Replacements in a minibinder designed against a CHRD domain-containing protein

A phenylalanine on one of the target's strands is the only aromatic residue of the binding site, which spreads over strands, loops and a helical stretch. The target is a CHRD domain-containing protein from a Chitinophagaceae bacterium, possibly a single domain of it. The binder has 71 residues, forming a short strand and three helices. All structures and binding outcomes here come from computation, not experiment.

Target sequence: MSSRLFTPFNIFKSGVIRVLAFASISLSMATGCSKDDQLTLRNEEFPITAVAGSGVSGTVFIAENLDSTFTITVKLNSTVKDTVHIMNIYNSGQSGNADISVKLVDIIGTGSAAIGETKNITQIIQNTGNYESVNYDEVLRNSKTLKVFYSKNQPDSLIAMATVGR

Starting binder: QQQYYYPDNLSIYYDEFEQMLQYIFKKLFKKKKKKAKKIKKQLMEKFKKMSEKQQKQMFKAAQRLLEALQQ

Co-folded model of the target and the binder:
């Protein structure tokens, strides 16, 4: 077993990425001794699956922000050019207009991949017109459905969906 | 209140990574703010060009560093 010598050189000549990587590695070594109570920025990814052979699939990324709000980012791997794809997250229950929990930003199709990001969410809709303040944990507590529709002009044409949450 | 945003790149990690970097660099470069802004900008440009796998790895590394700085 050989002893290993760590020789700290000044890395002033290194690129920007090497400076960040070096600092990250050094500080990460100290993290193992930290208390369990520290705030951790959490995230989860869920697959978005094509419906009815639409060929539209993707990923939904739900991430906690430093200010305790959360952000929902949808990437569709394929989109219909010049078409406004409408997306929402729906509550698991069925009751008229109360189905929508989170209205997501529309994705303007490019003919290829596209992203829509709904930032800094603090509230969801539990029923028609009633808002409830939530955080990252609350949005994921119950299973919900993300639905992607073909367009504003065909809002009943479902092209992709995902199950989000537990 | 929701905010709508259409990013000009195809990384699902970009905005969260930038948010974390801004906080990290503020903590690490208290006296050299001009250099910190330049380094952040260059890192974000390189981040855009990384593969999604590399972006996720960089994102996780930033998370670990952020956690260490918040003690």
């Amino acid at each position: 077993m050989s002893s290993r010598l760590f020789t700290p050189f000044n890395i002033f000549k290194s690129g920007v990425i090497r400076v960040l990587a070096f600092a990250s590695i050094s500080l990460s070594m100290a993290t193992g001794c930290s208390k369990d109570d520290q705030l951790t920025l959490r995230n989860e990814e869920f697959p978005i699956t094509a419906v009815a052979g639409s060929g539209v699939s993707g990923t939904v990324f739900i991430a906690e922000n430093l200010d305790s709000t959360f952000t929902i980012t949808v990437k569709l791997n394929s989109t219909v050019k010049d078409t406004v794809h409408i997306m929402n997250i729906y509550n698991s229950g069925q009751s008229g207009n109360a189905d929508i929990s989170v209205k997501l930003v529309d994705i303007i199709g490019t003919g290829s991949a596209a992203i829509g990001e709904t930032k800094n969410i603090t509230q969801i809709i539990q029923n028609t017109g009633n808002y409830e303040s939530v955080n990252y944990d609350e949005v994921l507590r119950n299973s919900k459905t993300l639905k992607v529709f073909y367009s504003k002009n065909q809002p009943d044409s479902l092209i992709a969906m995902a199950t989000v949450g537990r | 209140q929701q905010q709508y945003y259409y990013p000009d790149n195809l990384s699902i990690y970009y905005d969260e990574f930038e948010q974390m970097l801004q906080y990290i660099f503020k903590k690490l470069f208290k006296k050299k703010k001009k250099k910190a802004k330049k380094i952040k900008k260059q890192l974000m440009e390189k981040f855009k060009k990384m593969s999604e796998k590399q972006q996720k790895q960089m994102f996780k590394a930033a998370q670990r560093l952020l956690e260490a700085l918040q003690q």

The phenylalanine is target F61, initially covered by binder I12, Y13 and F59. Each trial makes replacements in the binder and is compared with the best design so far, at first the starting design.

Trial 1 makes L66->Y + E67->V in the third helix, where binder L66 rests on target L41 and L66, and E67 on target T40. The variant ranks far lower, with no reliable binding mode. A bulky, polar-tipped tyrosine may fit poorly between the target leucines, although the valine could also contribute.

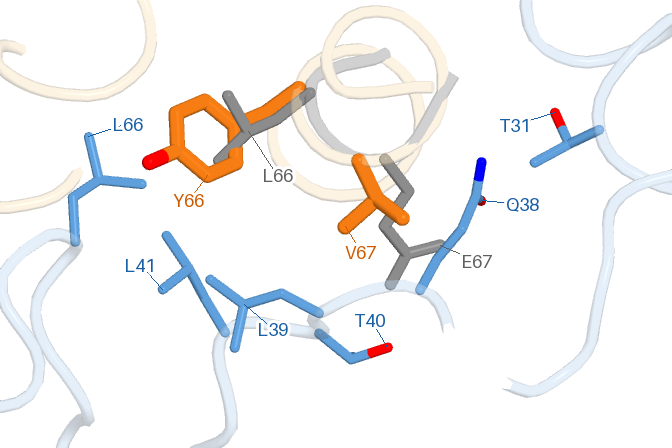
L66->Y + E67->V near target T40, L41 and L66, with old side chains gray, new ones orange and target residues blue. In every panel, a dashed line is a polar contact in that particular model; the discussion ignores those that don't recur across predictions.

Trial 2 makes L10->V + I12->G in the loop after the strand. L10 hydrogen-bonds through its backbone to target K75 and lies on A113, A114 and I115, while I12 covers target F61, T73 and K75. The pair is predicted to be strongly deleterious, and the complex becomes uncertain. Glycine at position 12 plausibly leaves a nonpolar patch uncovered.

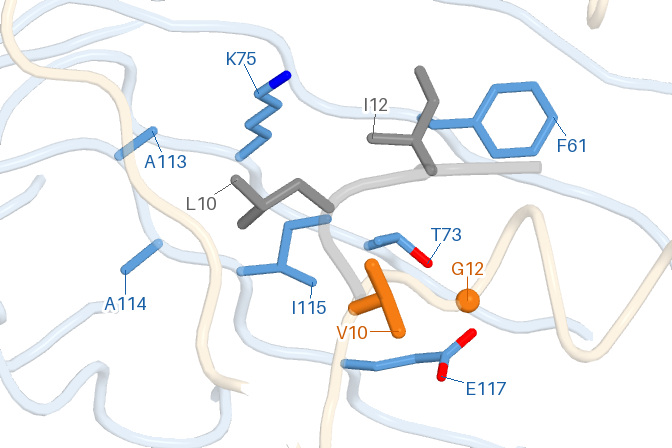
L10->V + I12->G near target F61, T73, K75 and I115.

Trial 3 combines L10->M + E16->Q + Y23->M + A68->I. L10 has the contacts just described, E16 lies against target A63, Y23 against target L66, and A68 grazes target L27. This design comes out behind in the prediction. Without a dependable model of the complex, no single replacement can be blamed.

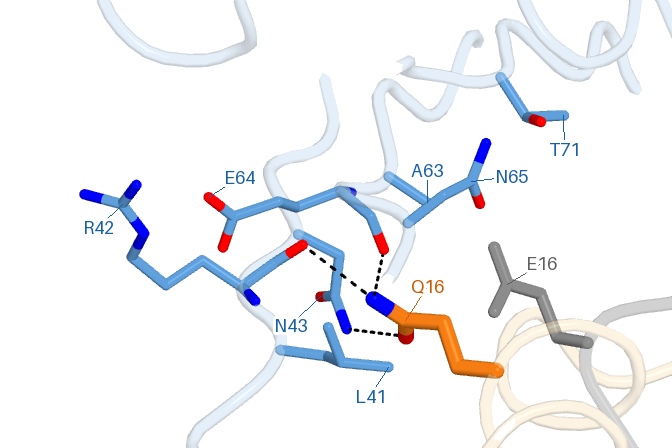
E16->Q near target L41, R42, N43, A63 and E64.

Trial 4 makes S11->Y + Y13->V. S11 only brushes target I115, whereas Y13 hydrogen-bonds to target E45 and presses against E45 and F61. The result ranks much lower and has no well-defined placement. Valine offers neither a ring for F61 nor a hydroxyl for E45, a likely cost.

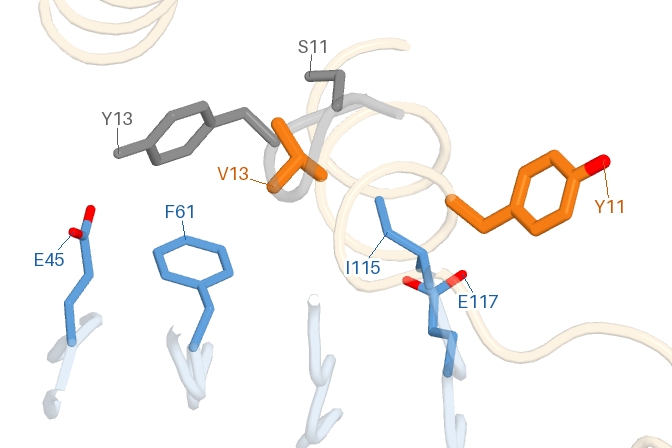
S11->Y + Y13->V near target E45, F61 and I115.

In trial 5, L21->R + L65->A replaces a leucine with no stable target contact and one lying on target S24 and L27. The variant falls far behind in the prediction, its position unresolved. Alanine may be too short to reach the target helix, or arginine may disturb the binder's own packing.

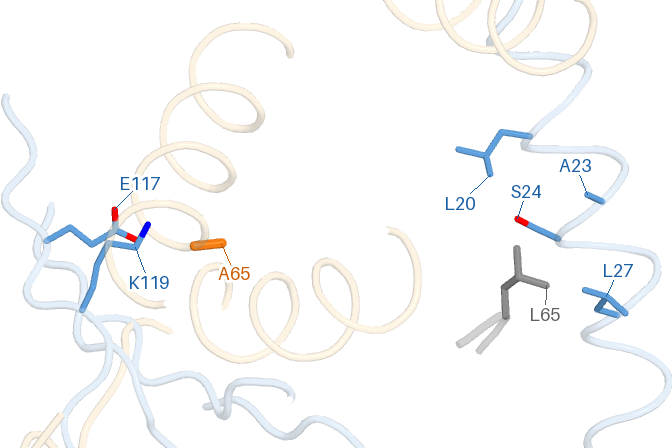
L65->A near target L20, S24 and L27.

Trial 6 makes Q2->V + E16->L. Q2 grazes target K119, and E16 sits on target A63. The predicted effect is strongly deleterious, and no credible complex emerges. Leucine cannot hydrogen-bond to the polar groups around A63, which may matter.

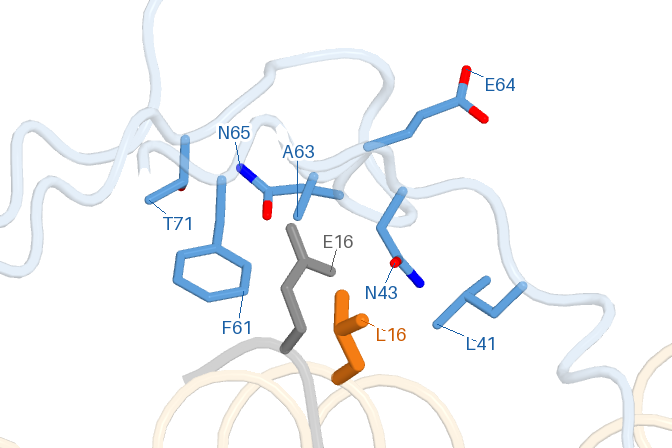
E16->L near target L41, N43, A63 and E64.

Trial 7 makes Q3->S + E16->Q, where Q3 lightly touches target E117 and K119 and E16 rests on target A63. The design ranks far higher and becomes the best design so far, carrying both replacements forward. S3 just reaches target V105. Q16 lies on target L41 and A63 and hydrogen-bonds to N43 and the backbones of L41, R42 and E64. Elsewhere, binder L10, Q63 and E67 lose contacts with target A113, L41 and T40, respectively.

An amide can donate hydrogen bonds to backbone carbonyls, which a charged glutamate cannot, and this probably helps. However, E16->Q is never tested alone, and it does not rescue the combination in trial 3.

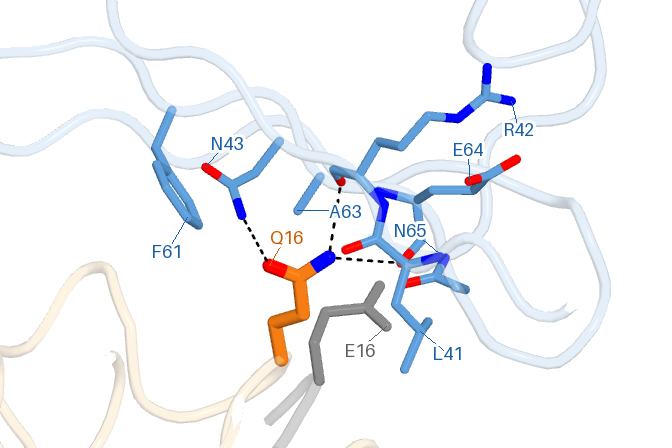
E16->Q near target L41, R42, N43, A63 and E64.

Trial 8 makes P7->K + I12->N. P7 lies on target I115, and I12 spans target E45, F61, T73 and K75. The variant ranks far lower, and its placement is unreliable. Like glycine, asparagine removes nonpolar cover at position 12, and losing proline may also loosen the loop.

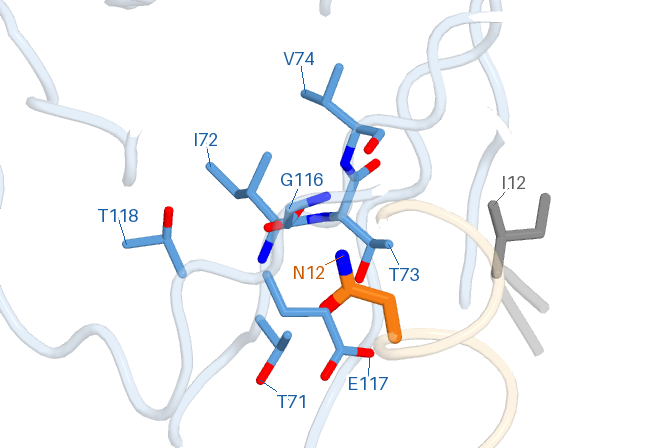
I12->N near target T71, T73 and E117.

Trial 9 combines S3->A + L10->F + A61->V + Q63->N. S3 and Q63 brush target V105 and N43, respectively, L10 touches target K75, A114 and I115, and A61 has no lasting contact. The set comes out far behind in the prediction, and the binder shifts. F10 reaches target F61 and I115, and N63 bonds to the backbone of target T40 and L41, while A3 makes only glancing contacts and V61 none that last. Binder L66 trades target L41 for target L66, Q16 loses its bond to target L41, and Y23 leaves target L39. The new contacts apparently do not offset the displacement.

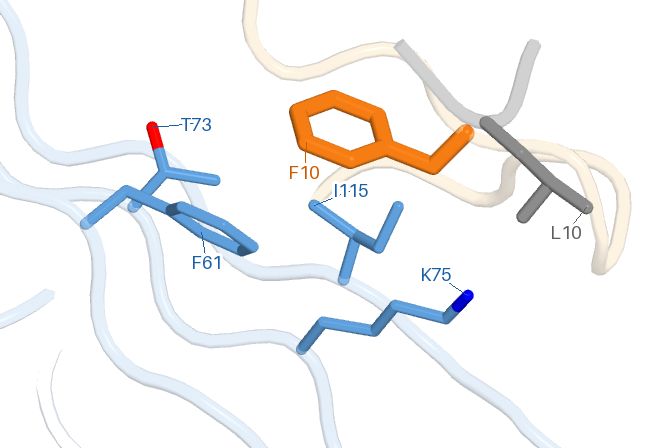
L10->F near target F61, T73, K75 and I115.

Trial 10 makes Y23->F + L69->T. Y23 lies across target L39 and L66, while L69 has no stable contact. These replacements are predicted to be strongly deleterious. The binder moves, F23 retains only target L66, and Q16 loses its bond to target L41. The tyrosine hydroxyl may help seat the helix, or T69, still clear of the target, may weaken the binder's fold.

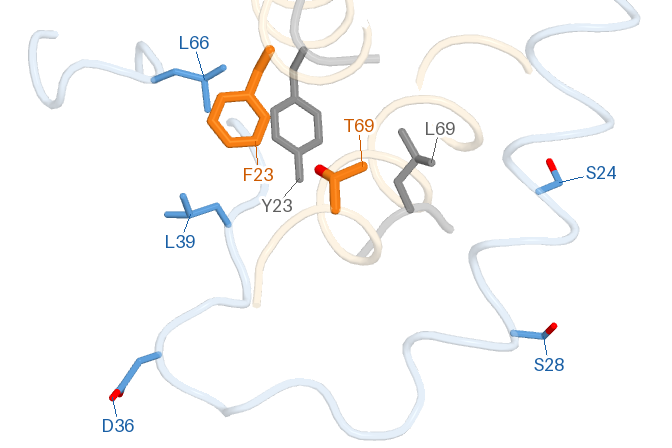
Y23->F + L69->T near target S24, S28, L39 and L66.

Trial 11 makes Y13->F + K46->R. Y13 bonds to target E45 and lies on E45 and F61, and K46 now has no persistent contact. Ranking far lower, the variant yields no trustworthy complex. Phenylalanine keeps the ring, so the missing hydroxyl bond to E45 is the likeliest cause, though it is not isolated.

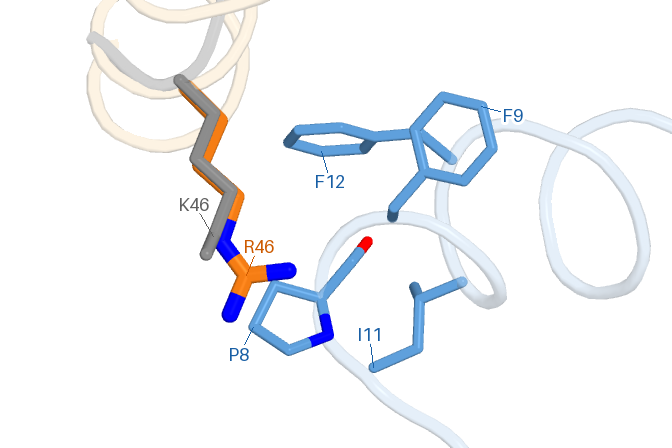
K46->R near target P8, F9, I11 and F12.

Trial 12 combines Y4->W + Y5->D + Q19->Y + L43->M. Y4 rests on target V105, Y5 bonds to target E117, and Q19 bonds to target N65 and the L66 backbone; L43 has no regular contact. The design ranks much lower and finds no clear placement. Aspartate could repel E117, and tyrosine may not reproduce the bonds of the Q19 amide.

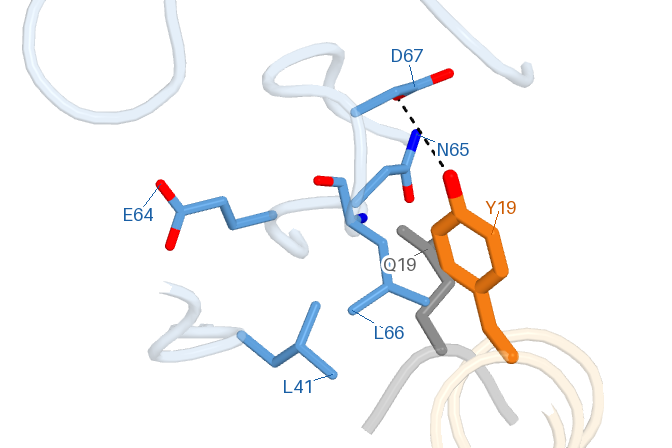
Q19->Y near target E64, N65 and L66.

Trial 13 combines L10->G + Q22->E + F25->L + F59->L. L10 contacts target K75, A114 and I115. The others touch only lightly: Q22 at target L66, F25 at L20, and F59 at N43 and F61. The variant comes out ahead in the prediction, and all four replacements enter the best design so far. G10 merely grazes target I115, and E22 and L25 make no stable contact. L59 settles on target F61, I12 extends to target I115, and Q63 regains its bond to the target L41 backbone. Smaller side chains may let the neighbors seat better, but the credit cannot be divided.

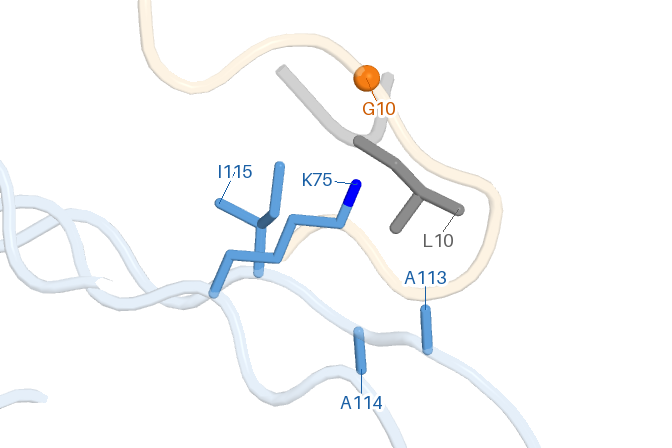
L10->G near target K75, A113, A114 and I115.

Trial 14 makes Y5->N + F29->L. Y5 now lies on target I107 and I108 and bonds to the I108 backbone, while F29 has no lasting contact. The pair is predicted to be neutral and is not kept. N5 only skims that area, L29 stays clear, and Y13 gains contact with target E45. The ring at position 5 appears dispensable here.

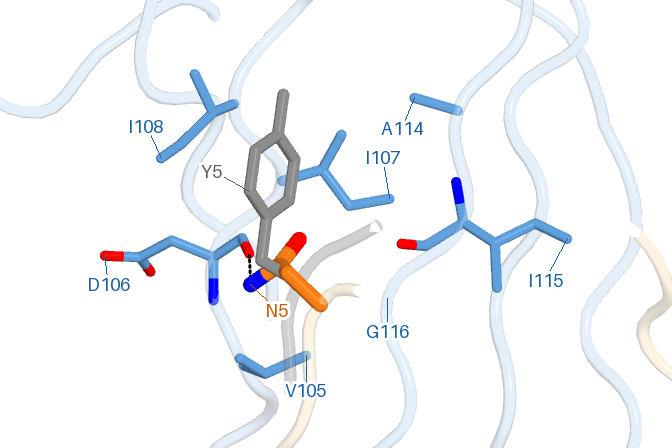
Y5->N near target I107, I108 and I115.

Trial 15 combines Q2->R + Y13->S + D15->N + Q71->I. Q2 pairs its backbone with target K119, Y13 engages target E45 and F61, D15 forms a salt bridge with target K119 close to the like-charged E117, and Q71 brushes target T31 to C33. The variant ranks far lower, with an uncertain binding mode. Serine is probably too short to stand in for Y13, and the salt bridge is also forfeited.

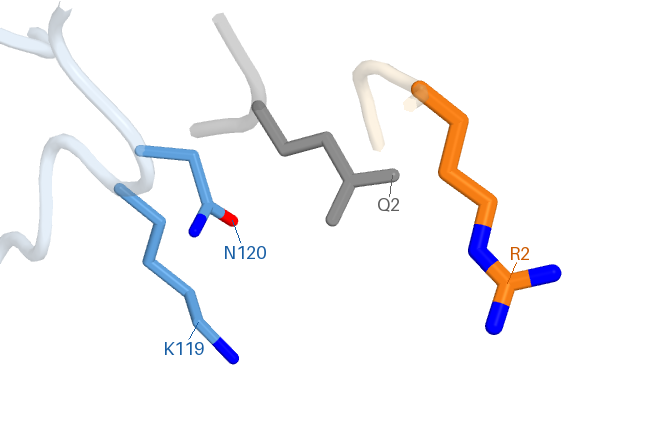
Q2->R near target K119 and N120.

Trial 16 makes A61->D + Q63->W. A61 has no stable contact, and Q63 bonds to the target L41 backbone. The design ranks about level and is set aside. D61 grazes target F12, W63 lies on target T40 and L41, and Y13 gains contact with target E45. Binder I12, L59 and L66 lose target I115, F61 and L41, respectively, so gains and losses may cancel.

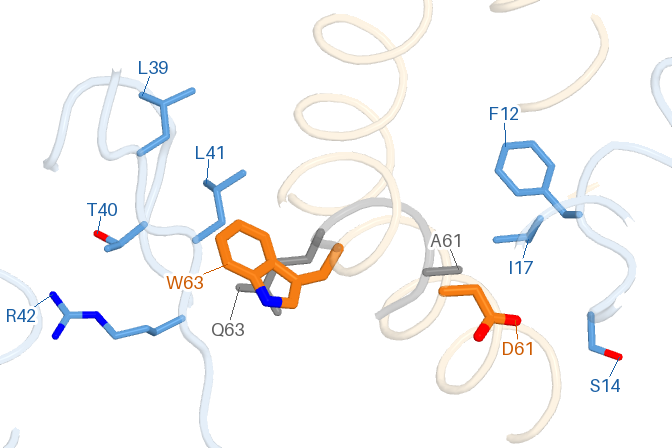
A61->D + Q63->W near target F12, T40 and L41.

Trial 17 makes I39->T + Q70->Y. I39 now makes no regular contact, while Q70 lies on target Q38 and L39 and bonds to the L39 backbone. The prediction is essentially unchanged, and neither replacement is retained. T39 stays clear, and Y70 rests on target L39 with a main-chain hydrogen bond, which may explain the tolerance. E67 regains target T40, while Q16 loses its bond to target L41.

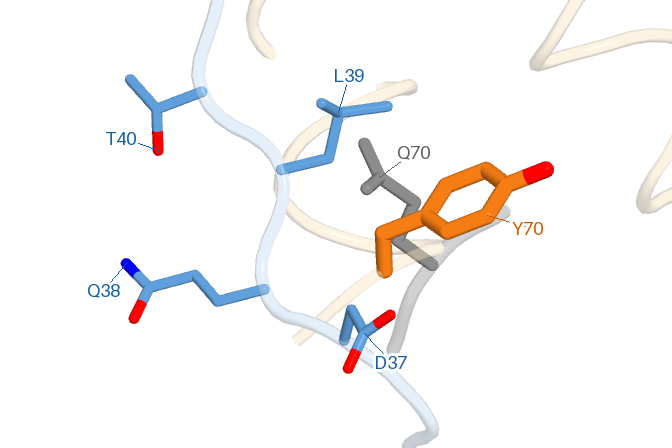
Q70->Y near target Q38, L39 and T40.

Trial 18 combines Y5->N + N9->G + D15->L + Y23->D. Y5 contacts target I107 and I108, N9 has no stable partner, D15 pairs with target K119, and Y23 covers target L39 and L66. The predicted effect is strongly deleterious. The binder shifts: N5 grazes target T110 and I115, L15 lies on target T71 and K119 without a salt bridge, and D23 keeps only target L66. Q70 leaves target L39 and I12 leaves target I115. Since Y5->N is tolerated in trial 14, positions 15 and 23 are the likelier causes.

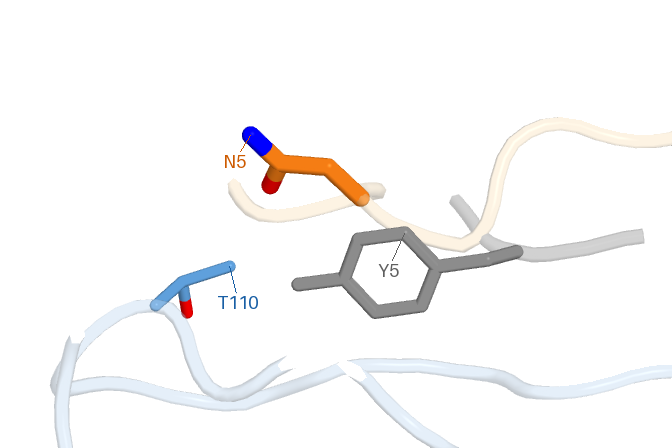
Y5->N near target T110.

Trial 19 combines Y13->R + M58->F + L65->P + L69->M. Y13 engages target E45 and F61, M58 lies on target I17, L65 on target S24, and L69 has no lasting contact. The variant comes out far behind in the prediction, without a reliable complex. Arginine could pair with E45 but lacks the ring, and proline probably disrupts the third helix.

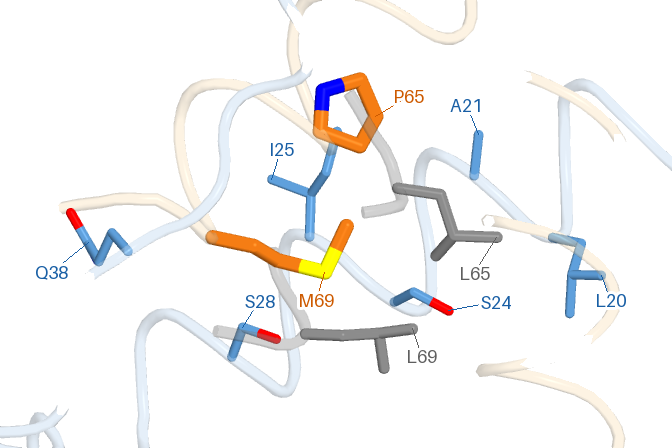
L65->P + L69->M near target L20, S24 and S28.

The best design overall is that of trial 13, which ranks far higher than the start and has a confidently predicted interface. It carries Q3->S + L10->G + E16->Q + Q22->E + F25->L + F59->L.

Final binder: QQSYYYPDNGSIYYDQFEQMLEYILKKLFKKKKKKAKKIKKQLMEKFKKMSEKQQKQMLKAAQRLLEALQQ

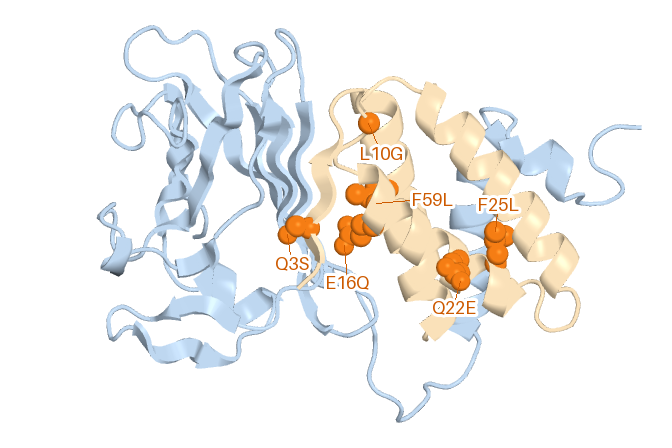
The final complex, with the target pale blue, the binder pale orange and side chains differing from the start as orange spheres.

The predictions favor a binder whose strand pairs with the target backbone at I115, E117 and K119, and which covers target F61 with isoleucine at position 12, tyrosine at 13 and leucine at 59. The tyrosine also supplies a hydroxyl for target E45. They favor glutamine at 16 for target N43 and the nearby backbone, glutamine at 19 for target N65, and aspartate at 15 for target K119. Tyrosine at 23 and leucine at 66 cover the target's loop leucines, and leucine at 65 meets its helix.

Positions 5, 63 and 70 appear more tolerant, and position 10 needs no side chain. The predictions disfavor tiny or polar residues at 12, loss of the tyrosine at 13 or 23, leucine at 16 and proline within the third helix. Because every trial changes several residues at once, each of these preferences remains an inference.